The binder covers a surface of strands and loops on the RNA 2',3'-cyclic phosphodiesterase from Rhodobacterales. This surface is rich in arginine, with phenylalanines and histidines among the charges and a leucine and proline patch to one side.

Target sequence: MRAFVGLPLPDDLTDRLEALAAPLRFGRAVPAENMHVTLAFLDDQPEELLAELHEELASLCLPAPEIAVAGLDVFGGNKPRLLFASVRQDDALTALRNKVRQAARAVGIDLPHERFRPHISLRRFHRLRAGEQQELDHLIAAQGAFAWPAFQPPECAMIGSTLTPEGAQYDTLATYPLG

The starting design is a 74-residue minibinder with two helices: QRAEKKAMRKLLLAAFQKQFEELEKEFWKLERAFENSDDDDDDERFVKRYDEYMEQFDEAQERYKEFEEMLKKQ

Every structure and every conclusion about binding here comes from computational prediction, not measurement. Each candidate makes substitutions in the baseline, the best binder design so far.

## Candidate 1

In the binder's first helix, F20 rests against target T164 and P165. Is predicted binding preserved, improved, or reduced following F to W at position 20?

Result: Reduced. Tryptophan keeps both contacts and adds target L163, so the contacts alone do not explain the setback.

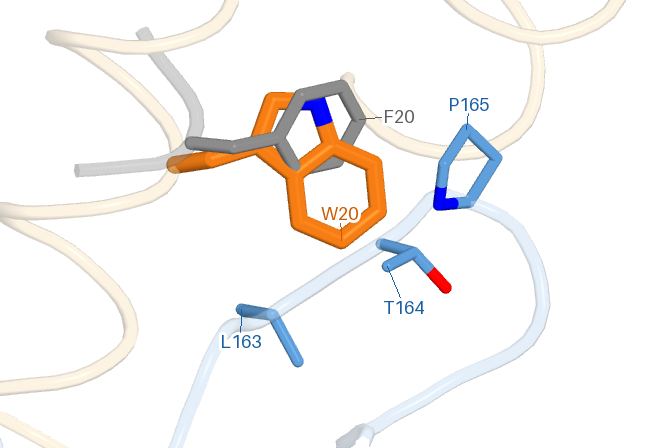
F to W at position 20, with the old side chain gray, the new one orange, and target L163, T164 and P165 blue. These views use one predicted model apiece and draw its polar contacts as dashes; the text goes by what most predictions agree on, which may be fewer bonds.

## Candidate 2

In the second helix, F57 lies against target R28 and L163. Would you keep F to S at position 57 or drop it?

Result: Drop it; predicted binding suffers. Serine hydrogen-bonds to R28, but probably cannot replace the ring's broad nonpolar contact.

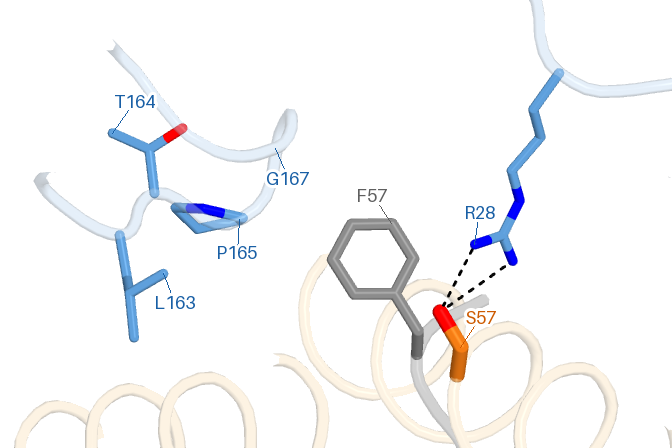
F to S at position 57, near target R28 and L163.

## Candidate 3

Binder F20 touches target T164 and P165, K25 meets target R2, and E35 contacts target F41, F75 and H119. Is combining F to K at position 20, K to E at position 25 and E to Q at position 35 likely to strengthen binding?

Result: No, it is predicted to weaken it. The binder cannot be placed reliably on the target, leaving no contacts to interpret and no single substitution to blame.

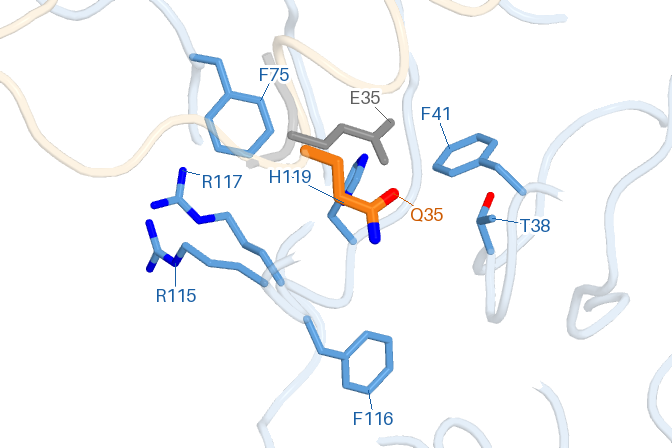
E to Q at position 35, near target F41, F75 and H119.

## Candidate 4

Binder F20 meets target T164 and P165, Q61 hydrogen-bonds to that proline's backbone, and binder D40 has no lasting partner. Would we regret ordering F to M at position 20, D to S at position 40 and Q to M at position 61 together?

Result: Probably; modelled binding gets worse. M20 shifts to target L163, while M61 touches target P165 and E166 without the hydrogen bond. Losing either the ring or that bond could be responsible.

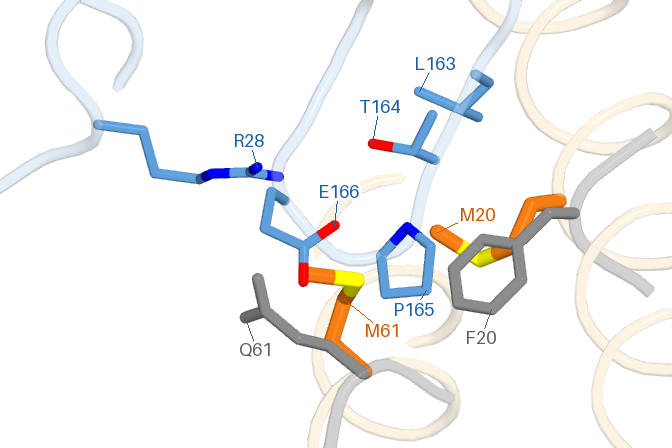
Q to M at position 61 and F to M at position 20, near target L163, P165 and E166.

## Candidate 5

Late in the first helix, E35 sits against target F41 and F75 and hydrogen-bonds to target H119. Does E to N at position 35 preserve, improve, or reduce predicted binding?

Result: It improves it, and this becomes the baseline. Asparagine hydrogen-bonds to target E114 instead, and binder R32 gains a hydrogen bond to the F41 backbone. Withdrawing a charge from aromatic surroundings may lower the cost of shedding water.

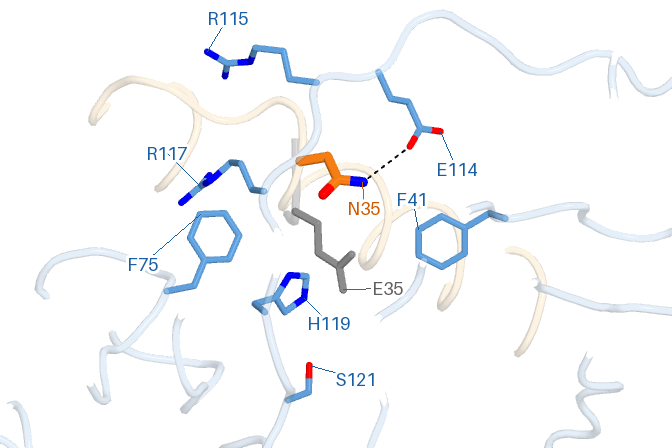
E to N at position 35, near target F41, E114 and H119.

## Candidate 6

On the second helix, Y50 leans on target R81 and R124 and hydrogen-bonds to the target's F125 backbone. Would you keep or drop Y to D at position 50?

Result: Drop it; predicted binding suffers badly. Aspartate forms salt bridges with both arginines but loses the backbone bond and the packing against R124. Charge pairing apparently cannot make up for what the neutral ring supplies.

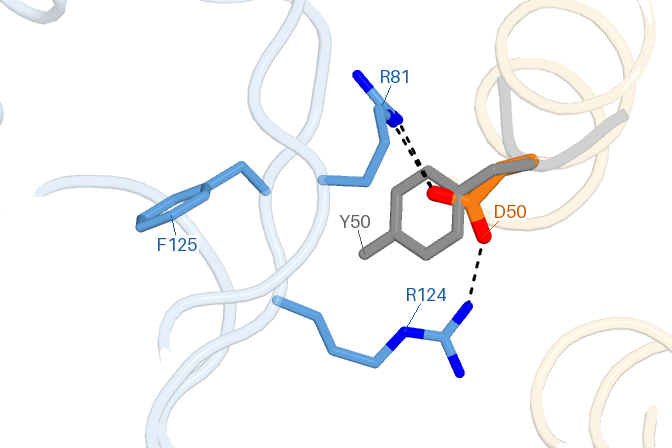
Y to D at position 50, beside target R81, R124 and F125.

## Candidate 7

Binder F46, a turn earlier, touches target F75. Is F to H at position 46 likely to strengthen binding?

Result: No, the prediction is about neutral, and the baseline stays. Histidine holds no consistent contact, suggesting that this ring contributes little, or that a regained salt bridge from binder E44 to target K79 compensates.

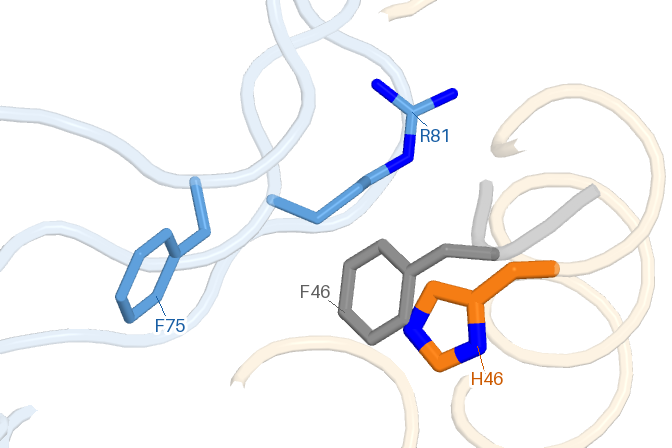
F to H at position 46, near target F75 and R81.

## Candidate 8

Binder Y50 still contacts target R81, R124 and the F125 backbone. Would we regret ordering Y to H at position 50?

Result: No, predicted binding improves, and H50 joins the baseline. Histidine stays against R81 and hydrogen-bonds to R124, while binder D51 gains a salt bridge with target R127. A compact polar ring may fit better among these arginines.

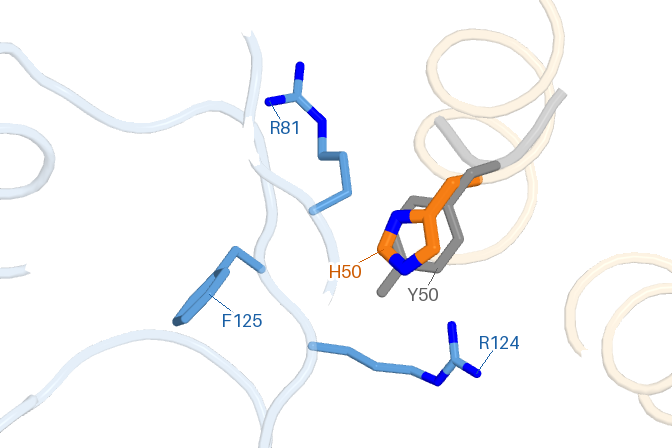
Y to H at position 50, beside target R81, R124 and F125.

## Candidate 9

Binder E24 bonds with target R2, S161, T162 and L163; E31 pairs with target R124; and F34 nestles among target F75, L82, F84, R117 and H119. Is predicted binding preserved, improved, or reduced following E to G at position 24, E to D at position 31 and F to Y at position 34?

Result: Improved; all three enter the baseline. G24 only grazes the target, D31 keeps the salt bridge, and Y34 retains most of its neighbours. Binder W28 now reaches target Y170. Shorter side chains may let the helix resettle, but no substitution can be credited separately.

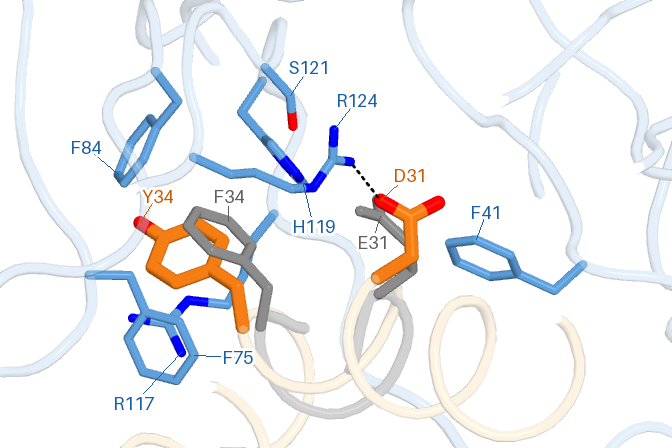
F to Y at position 34 and E to D at position 31, near target F75, H119 and R124.

## Candidate 10

Binder W28 contacts target R2, S161, T162, A168 and Y170; Y34 occupies the pocket by target F75; and N36 hydrogen-bonds to target E114. Would you keep or drop a candidate with W to L at position 28, Y to S at position 34 and N to S at position 36?

Result: Drop it; computed binding suffers. L28 meets target R2, F41 and D43, S34 retains only F75, and S36 disengages. The emptied pocket is a plausible cause, though it is not isolated here.

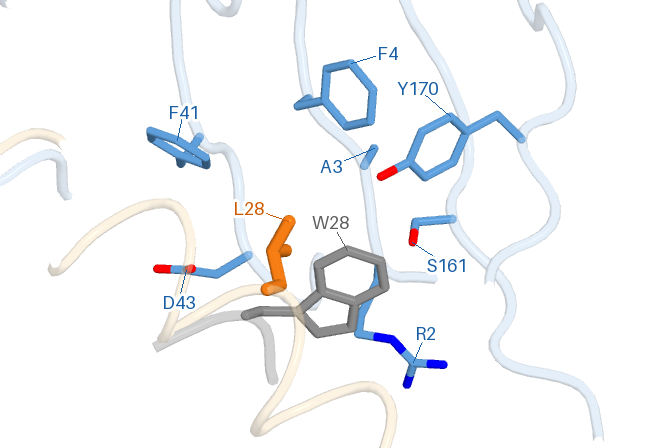
W to L at position 28, near target R2, F41 and Y170.

## Candidate 11

Binder F20 rests on target T164 and P165, A33 touches target F75, and Y34 fills the adjoining pocket. Are F to I at position 20, A to R at position 33 and Y to I at position 34 together likely to strengthen binding?

Result: No, they are predicted to weaken it greatly. I20 keeps its contacts, but R33 leaves F75, and I34 loses target F84 and R117. Removing rings and adding positive charge near an arginine-rich surface could both hurt.

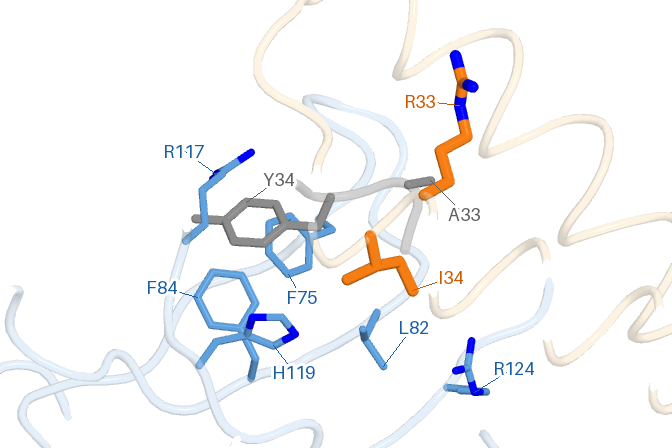
Y to I at position 34 and A to R at position 33, near target F75, F84 and R117.

## Candidate 12

Binder W28 spans the target patch around R2, S161 and Y170. Would we regret ordering W to E at position 28?

Result: Not really; predicted binding is about unchanged, and the baseline keeps tryptophan. Glutamate lies against target R2 and F41, despite the like charge of target D43 nearby. The large ring appears dispensable.

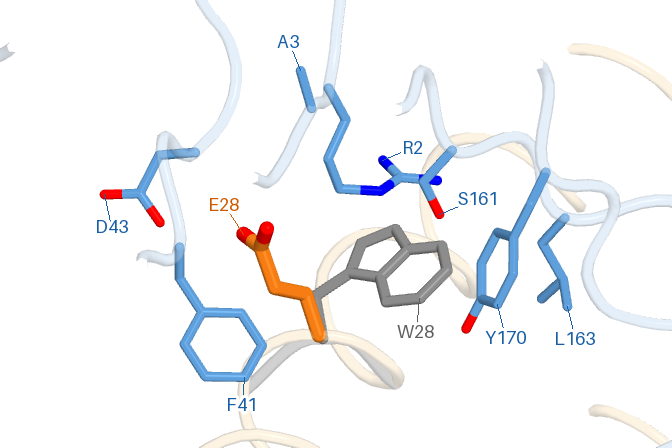
W to E at position 28, near target R2, F41 and D43.

## Candidate 13

Binder Y34 touches target F75, F84, R117 and H119. Is predicted binding preserved, improved, or reduced following Y to E at position 34?

Result: Reduced. Glutamate hydrogen-bonds to target H119 and S121 and pairs with target R124, but loses F84 and R117. This pocket seems to value an aromatic ring above added polar bonds.

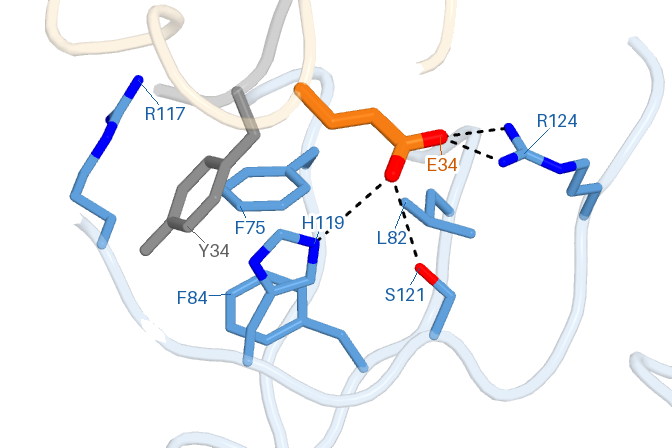
Y to E at position 34, near target F75, H119, S121 and R124.

## Candidate 14

Binder N35 now just brushes the target, N36 bonds to target E114, and H50 contacts target R81, R124 and the F125 backbone. Would you keep or drop the combination of N to Q at position 35, N to S at position 36 and H to N at position 50?

Result: Either way; predicted binding hardly shifts, so the baseline stands. Q35 hydrogen-bonds to the target's R117 backbone, S36 loses E114, and N50 retains R81 and F125. Gains and losses may cancel.

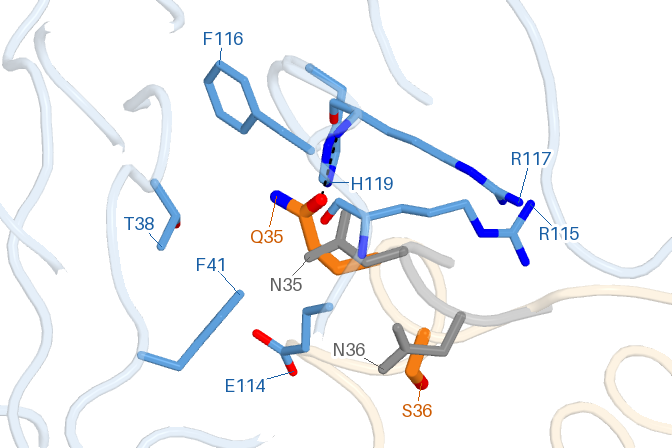
N to Q at position 35 and N to S at position 36, near target E114, R115 and R117.

## Candidate 15

Early in the second helix, D40 has no persistent target contact. Is D to E at position 40 likely to strengthen binding?

Result: No, it is predicted to be roughly neutral and is not carried forward. Glutamate finds no partner either, which probably explains the indifference.

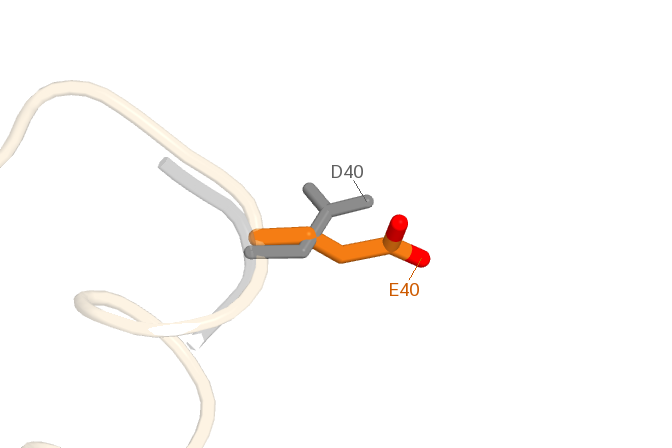
D to E at position 40, with no target residue close enough to show.

## The final design

Candidate 9 is the best overall, with far better predicted binding than the start and a confidently modelled interface. Its substitutions give it G24, D31, Y34, N35 and H50.

Final sequence: QRAEKKAMRKLLLAAFQKQFEELGKEFWKLDRAYNNSDDDDDDERFVKRHDEYMEQFDEAQERYKEFEEMLKKQ

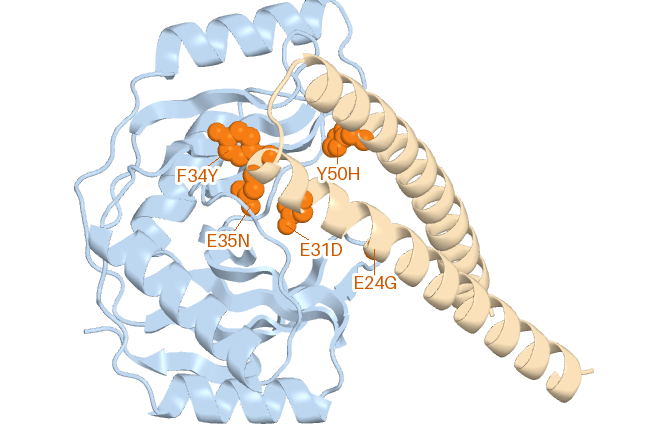
The final complex, with the target pale blue, the binder pale orange, and side chains that differ from the start as orange spheres.

What does this target want from a binder? The predictions favor aromatic rings at position 34, in the pocket of target F75, F84 and H119, and at positions 20 and 57, where phenylalanines cover the target's L163 to P165 stretch. They favor histidine at position 50 and a neutral amide at position 35. Acidic binder residues at 31, 38, 51 and 58 pair with target arginines, though none is tested alone. Positions 28, 40 and 46 tolerate the single substitutions tried.

The predictions argue against trading the rings at 34, 50 or 57 for the acids or serine tried there. Even on this positively charged surface, a new salt bridge or hydrogen bond need not repay lost packing.